# Mutating a minibinder against Toxin

The target was Toxin: MSSFYLTNAAKSDLKEIGNYTQREWGRAQRDQYLTMLDGYFHDLASNPLIGRDCSEVRAGYRKLSAGSHLIFYRPVKEGVIEIVRILHARMDTDRHL

The starting binder was: DEAVERAMEPYIKLFRKLVRDYKRFKESGFPEPAITLEDLEEQREEAGKNFEGAAREELKERLLEVMKEELSQ

Computed backbone of the complex, before any changes:
Amino acid sequence: MSSFYLTNAAKSDLKEIGNYTQREWGRAQRDQYLTMLDGYFHDLASNPLIGRDCSEVRAGYRKLSAGSHLIFYRPVKEGVIEIVRILHARMDTDRHL
Amino acid sequence: DEAVERAMEPYIKLFRKLVRDYKRFKESGFPEPAITLEDLEEQREEAGKNFEGAAREELKERLLEVMKEELSQ
């Protein structure tokens, strides 16, 4: 049995994504996008090694590119992952090249 | 080998979902600029690192085929 939880920072990230998408595109689009992200959280919890290793940035961290965002996560114990941050992909990789 | 193929299935399934979502968001423009093809290529290469030798190369090739199949539609 696998599970995930979000850090306080990731919860805030998700809330901001929800607010932005609802404001710009309405409730239906927001719900669709958030549902997609939630699906990826479950996928990662089931198969944590699927995402890319990003230990160079932070030991034990992995990331997945999904939609317009990067989901940063880490395994915390058998069957459990922590969703650490959800950051917009365009702003991400080198932080600001 | 059958065990290796079963181990690859979750990676292939998830990657196909990622490519389909990339295409969907690129076509809609919603809500902001989508992840680029380069991001998908990095994901493909990194997935292979969970396998070694011939299996790594096979997974990378199968994921490339997924990209070709989905993006040609």

All structures and binding outcomes here came from computation, not experiment.

## The binder's loop and flanking helices

Round 1 changed the binder's R to F at position 24, F to S at 30 and E to Q at 42, and the modelled interface deteriorated. F24 lay against target Q29 and Q32, but S30 traded packing on target T21 and W25 for a hydrogen bond to the latter. Neutral Q42 lost the salt bridge to target R52, and the binder shifted. The starting design remained the parent, the running best that only an improvement could replace.

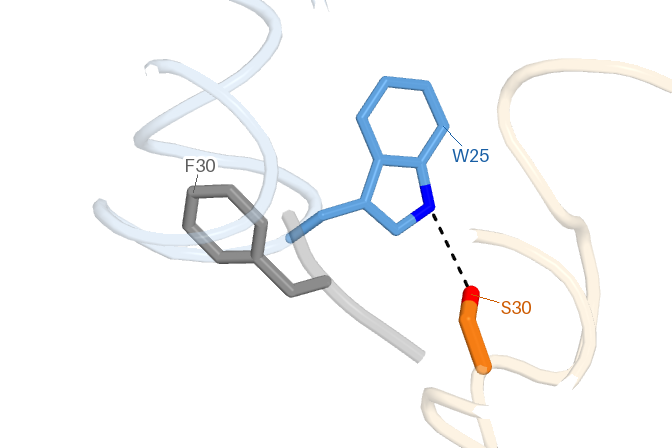
F to S at position 30 by target W25, with the old binder overlaid on the new pose (old side chain gray, new orange, target blue). Each close-up shows one of several predicted models, with close polar atoms joined by dashes; only those that persist from model to model count as bonds in the text.

Round 2 combined F to T at position 30, I to T at 35, E to F at 42 and E to Y at 46, and was expected to hurt greatly. In the parent, I35 lay along target S65 to S68, and both glutamates met target R52. The variant had no reliable placement, perhaps because it shed both loop packing and complementary charge.

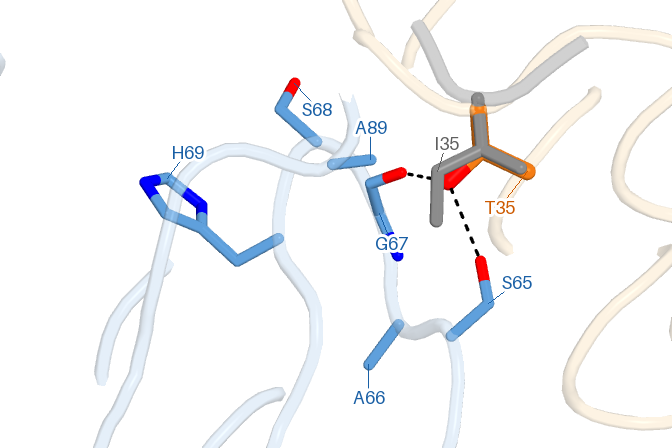
I to T at position 35, beside target S65 to S68.

With R to S at position 24, F to S at 30, I to Y at 35 and E to F at 46, round 3 was far less likely to bind, by the model. Again the residues touching target W25, G67 and R52 were replaced together, and no dependable complex emerged to separate their effects.

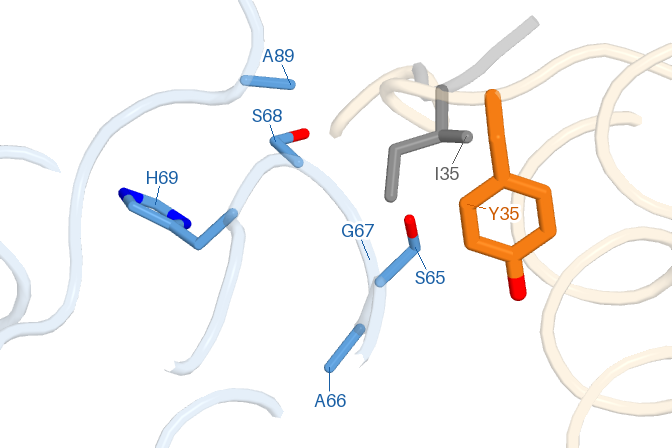
I to Y at position 35, beside target S65 to S68.

Round 4, Q to S at position 43 and N to I at 50, was expected to give a weaker binder. The original amides had hydrogen-bonded to the backbone of target I50 and L49, respectively. Serine was probably too short to reach, while isoleucine could offer only packing.

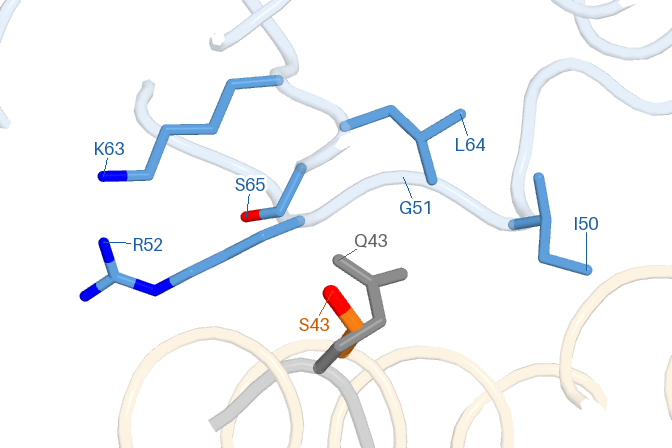
Q to S at position 43, near target I50 and R52.

The modelled interface deteriorated sharply in round 5, with D to K at position 21 and F to Y at 30. D21 had hydrogen-bonded to target Y40, and F30 had rested on target T21 and W25. Reversing a charge or adding a hydroxyl may have disturbed these contacts, but the variant's placement was too uncertain to tell.

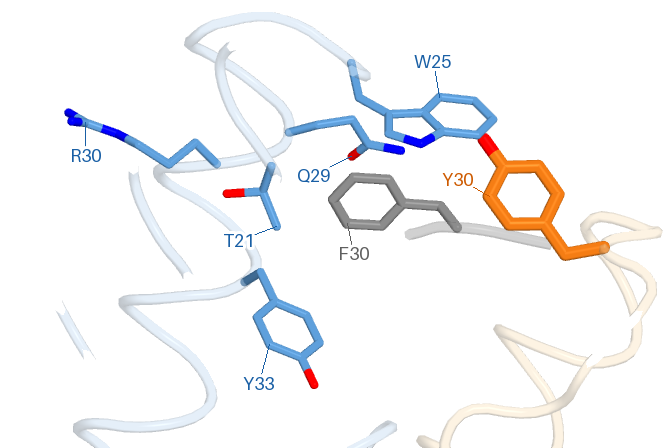
F to Y at position 30, overlaid on the parent's pose near target T21 and W25.

Round 6 made D to E at position 21 and F to R at 25, a pair expected to hurt. E21 kept the charge but lost the hydrogen bond to target Y40, suggesting that length mattered. R25 bonded to target S68 but gave up phenylalanine's hydrophobic contacts with target Y33 and M36.

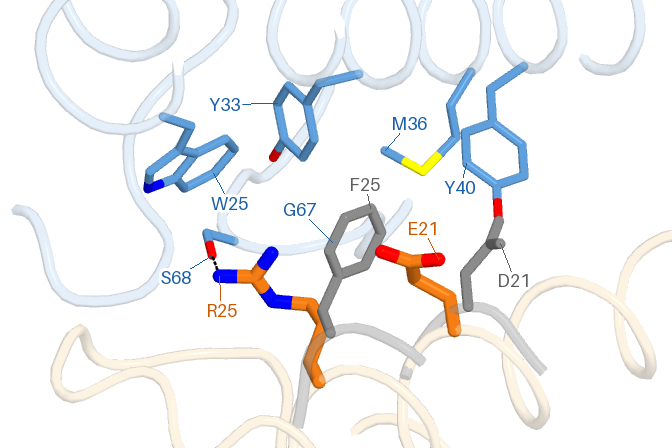
F to R at position 25 and D to E at 21, with target Y33, M36, Y40 and S68.

After P to L at position 31, P to T at 33 and I to Y at 35, the round 7 variant was less likely to bind, by the model. L31 lost proline's packing on target Y20 and Y33. Positions 33 and 35 lost their backbone hydrogen bonds to target S68 and G67, possibly because the loop no longer held its shape.

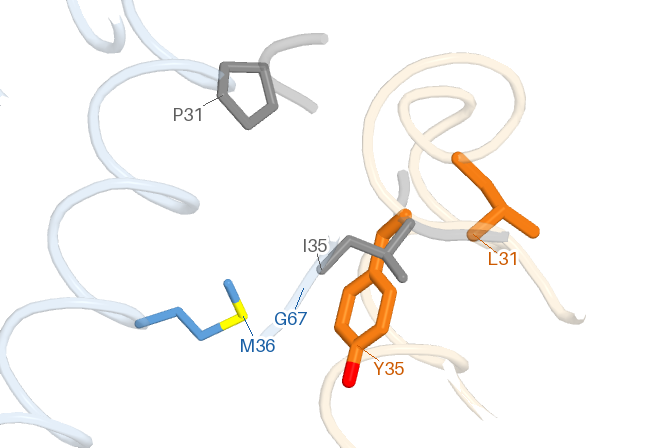
I to Y at position 35 and P to L at 31, with target M36 and G67 and the old binder overlaid on the new pose.

Round 8 brought E to Q at position 9 and F to M at 25, and the modelled interface improved. Position 9 made no lasting contact, while M25 preserved packing on target Y33, M36 and G67. Binder A34 gained backbone hydrogen bonds to target S68 and R90, though some packing elsewhere disappeared. Flexible methionine may have let the loop settle, but it was not tested alone. Both mutations entered the parent.

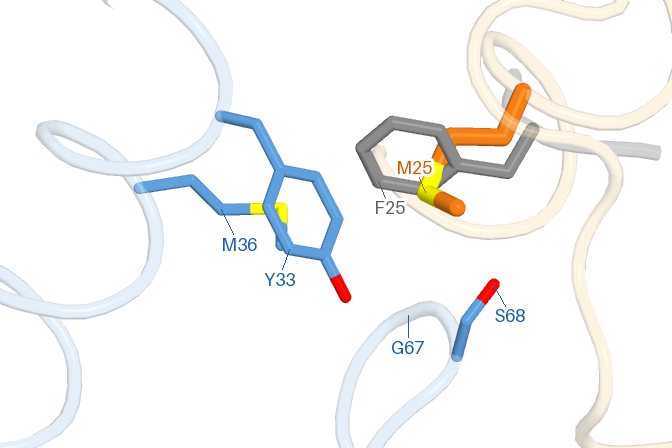
F to M at position 25, among target Y33, M36 and G67.

## The first helix and the loop backbone

Round 9 changed L to I at position 14, K to Y at 17, G to V at 29 and I to L at 35, and a much weaker binder was expected. L14 had nestled among target Y40, D43, I50 and L64, and K17 had formed a salt bridge with target D43, which tyrosine could not replace. Without a trustworthy pose, the cause stayed unresolved.

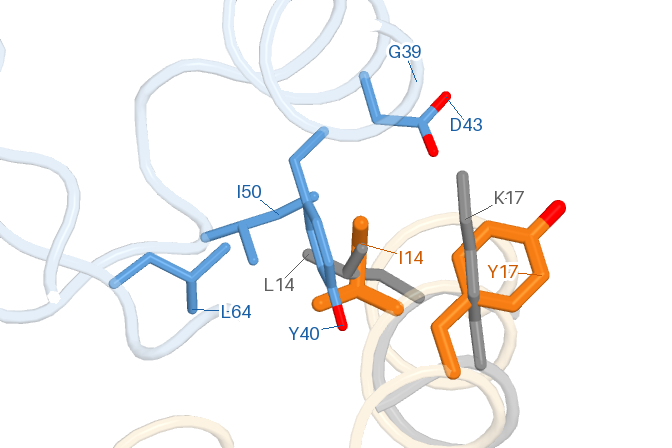
L to I at position 14 and K to Y at 17, facing target Y40, D43 and I50.

In round 10, P to F at position 10, I to T at 12, A to R at 34 and N to A at 50 made the modelled interface deteriorate badly. F10 added packing on target D43, but R34 lost the backbone bonds to target S68 and R90, and A50 lost the bond to target L49. Those polar losses plausibly outweighed the extra packing.

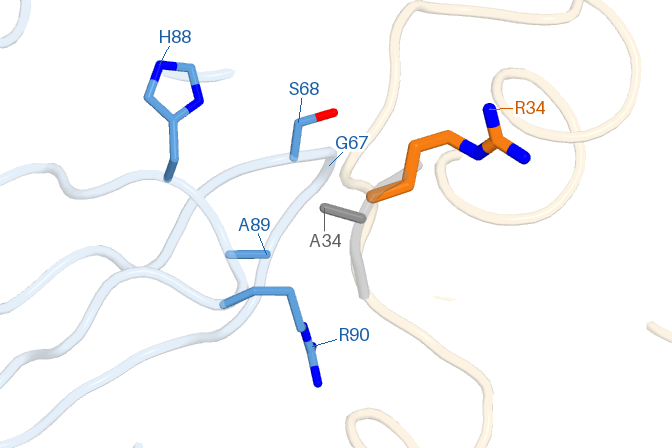
A to R at position 34, near target S68 and R90.

Round 11 combined E to P at position 32, A to G at 34, Q to H at 43 and V to A at 66, and was expected to help. P32 kept a backbone bond to target S68 and added packing on target W25. G34 bonded to target S68 and the backbone of target G67, perhaps because glycine allowed a closer approach. H43 only grazed the target, and A66 made no steady contact. All four were carried forward.

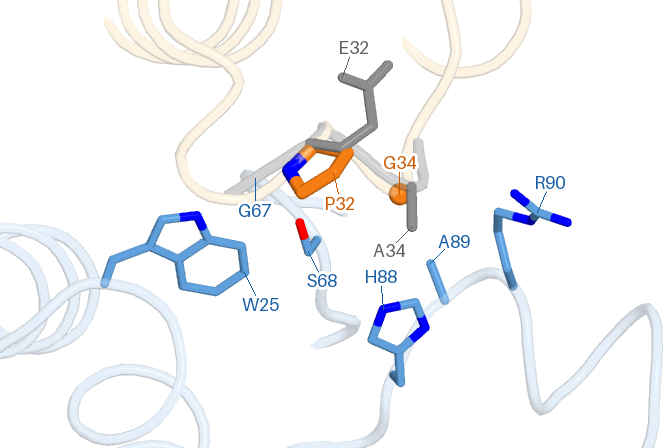
A to G at position 34 and E to P at 32, with target W25, G67 and S68.

Round 12, L to M at position 14 and K to Y at 17, left the design far less likely to bind, by the model. No reliable pose was found. As in round 9, losing the charge pair with target D43 was a plausible cause, but both rounds also replaced the leucine against target Y40 and I50.

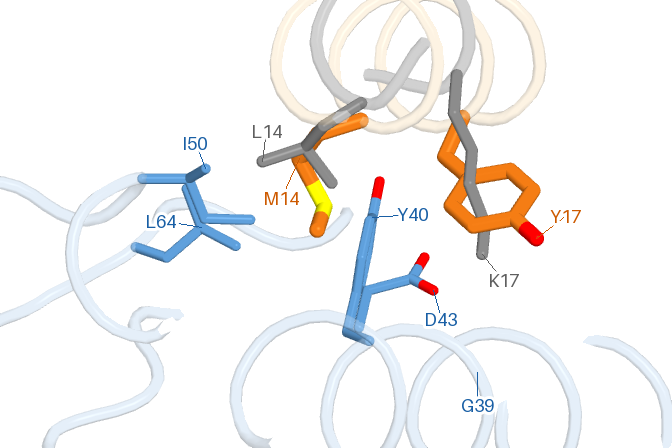
L to M at position 14 and K to Y at 17, facing target Y40, D43 and I50.

Changing P to S at position 32 and P to A at 33 in round 13 was expected to hurt. S32 let go of target W25 and S68, and binder G34 lost its bond to target G67. The prolines had probably stiffened the loop and aligned its backbone.

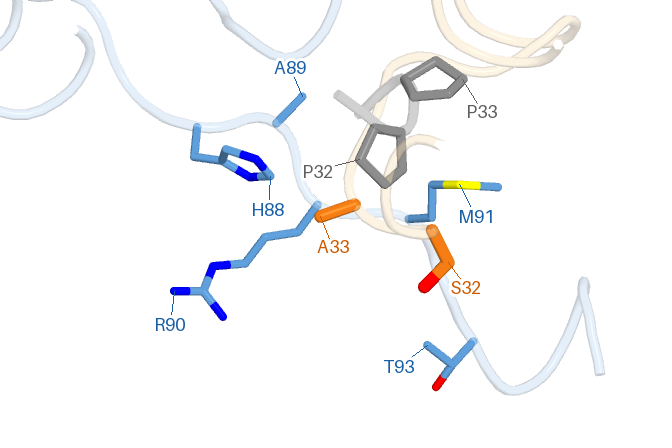
P to S at position 32 and P to A at 33, near target H88 to M91, with the old binder overlaid on the new pose.

## The second helix and the scaffold behind the interface

Round 14 introduced P to S at position 10 and E to W at 46, and the modelled interface deteriorated. S10 only brushed target N47, where proline had packed. W46 touched target R52 and D53, but its bulk may have been a poor substitute for negative charge beside arginine.

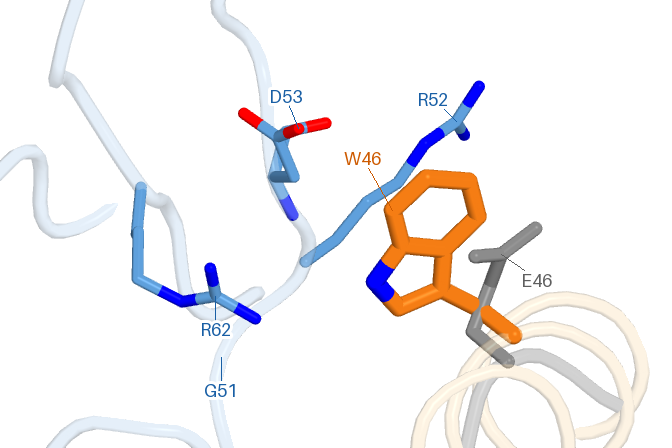
E to W at position 46, beside target R52 and D53.

Round 15, with G to A at position 48, E to S at 52 and L to M at 63, was expected to be a stronger binder. None of these positions steadily touched the target, though binder H43 gained packing on target I50. Alanine favors helices more than glycine does, so the effect may have been indirect. All three joined the parent.

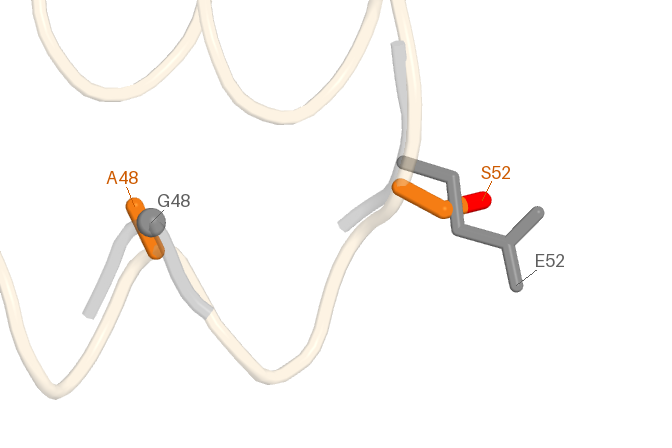
G to A at position 48 and E to S at 52, with no target residue nearby.

In round 16, A to P at position 54 and M to I at 67 were expected to hurt. Both sat in the third helix, off the interface. Binder H43 lost its packing on target I50 while the first helix gained some, so the contacts gave no clear explanation.

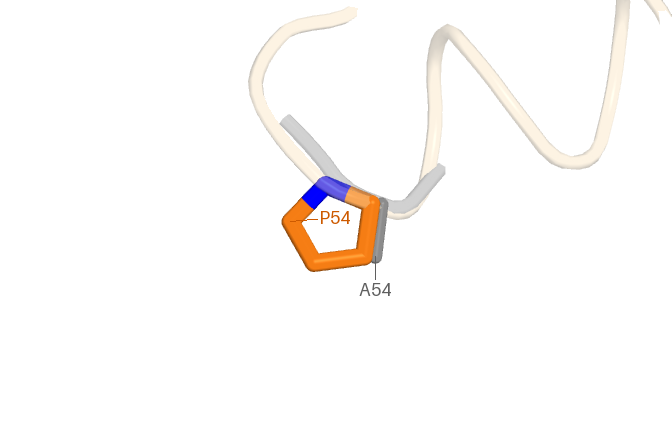
A to P at position 54, with no target residue nearby.

Round 17 paired V to A at position 19 with A to P at 54, and the modelled interface deteriorated. Neither position engaged the target, but binder L18 lost packing on target L64, as did binder I35 on target A66.

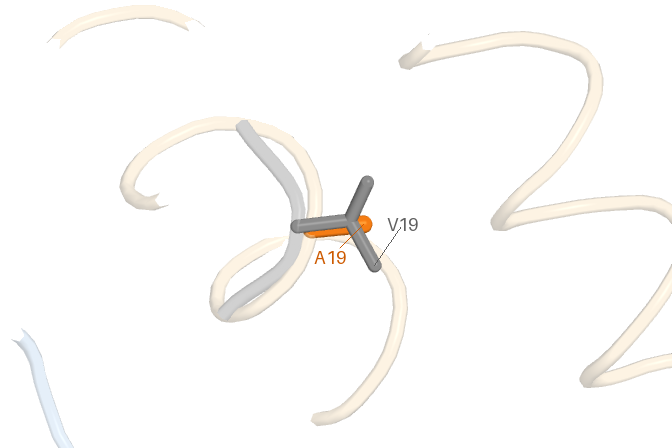
V to A at position 19, with no target residue nearby.

Round 18 paired V to A at position 19 with M to I at 67, and the modelled interface improved, giving a new parent. Neither made steady contact, and some packing elsewhere was lost, but binder H43 now bonded to the backbone of target I50, and binder E46 formed a salt bridge with target R52. By inference, P54 had been the liability in the previous two rounds, perhaps by distorting its helix.

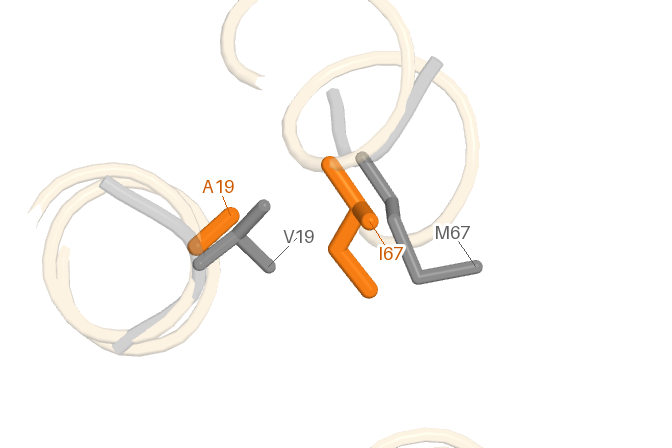
V to A at position 19 and M to I at 67, with no target residue nearby.

Round 19 changed R to E at position 6 and H to A at 43, and was expected to give a far weaker binder. Position 6 had no steady contact either way. A43 lost histidine's hold on target I50 and R52, and binder E46 lost its bonds to target R52 and D53, suggesting that histidine had supported this polar cluster.

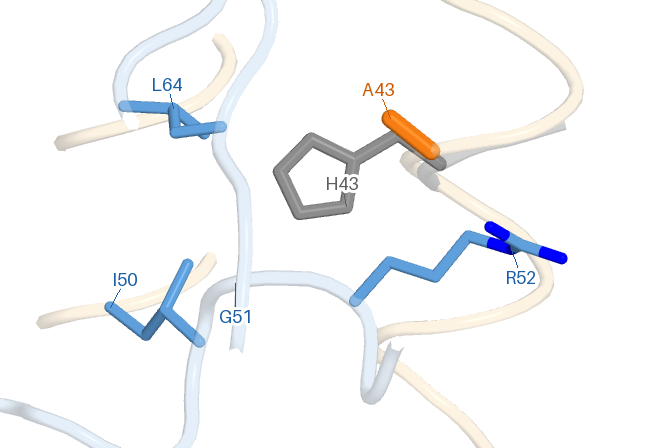
H to A at position 43, near target I50 and R52.

## The whole interface

The best design came from round 18 and was expected to be a far stronger binder than the start: DEAVERAMQPYIKLFRKLARDYKRMKESGFPPPGITLEDLEEHREEAAKNFSGAAREELKERMLEAIKEELSQ

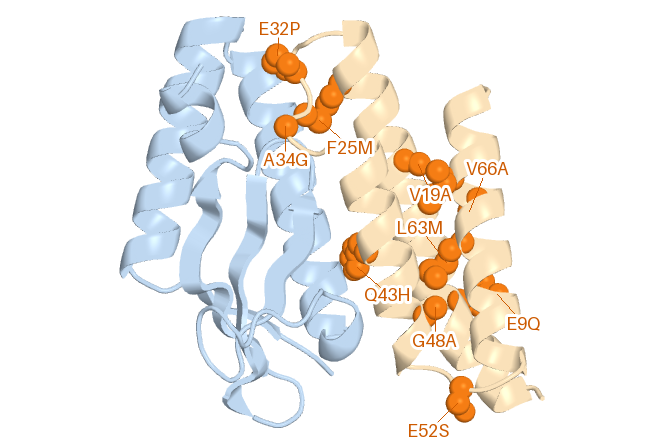
The final complex, with the target pale blue, the binder pale orange and the mutated side chains as orange spheres.

On the first helix, the predictions favored leucines at positions 14 and 18 against the hydrophobic patch around target Y40, K17 opposite target D43, a short hydrogen-bonding D21, and nonpolar M25 against target Y33. In the loop, they favored F30 and prolines at 31 and 32 around target W25, with G34 and I35 pairing with the backbone of target G67. On the second helix, they favored acidic E42 and E46 beside target R52, and H43 and N50 donating hydrogen bonds to the target backbone.

Variants fared worse in the model when they replaced the L14 and K17 pair or the loop prolines, put arginine at 25 or 34, shortened residue 43, removed the acids near target R52, or placed proline at 54. Because mutations always came in groups, each single-position preference remained an inference.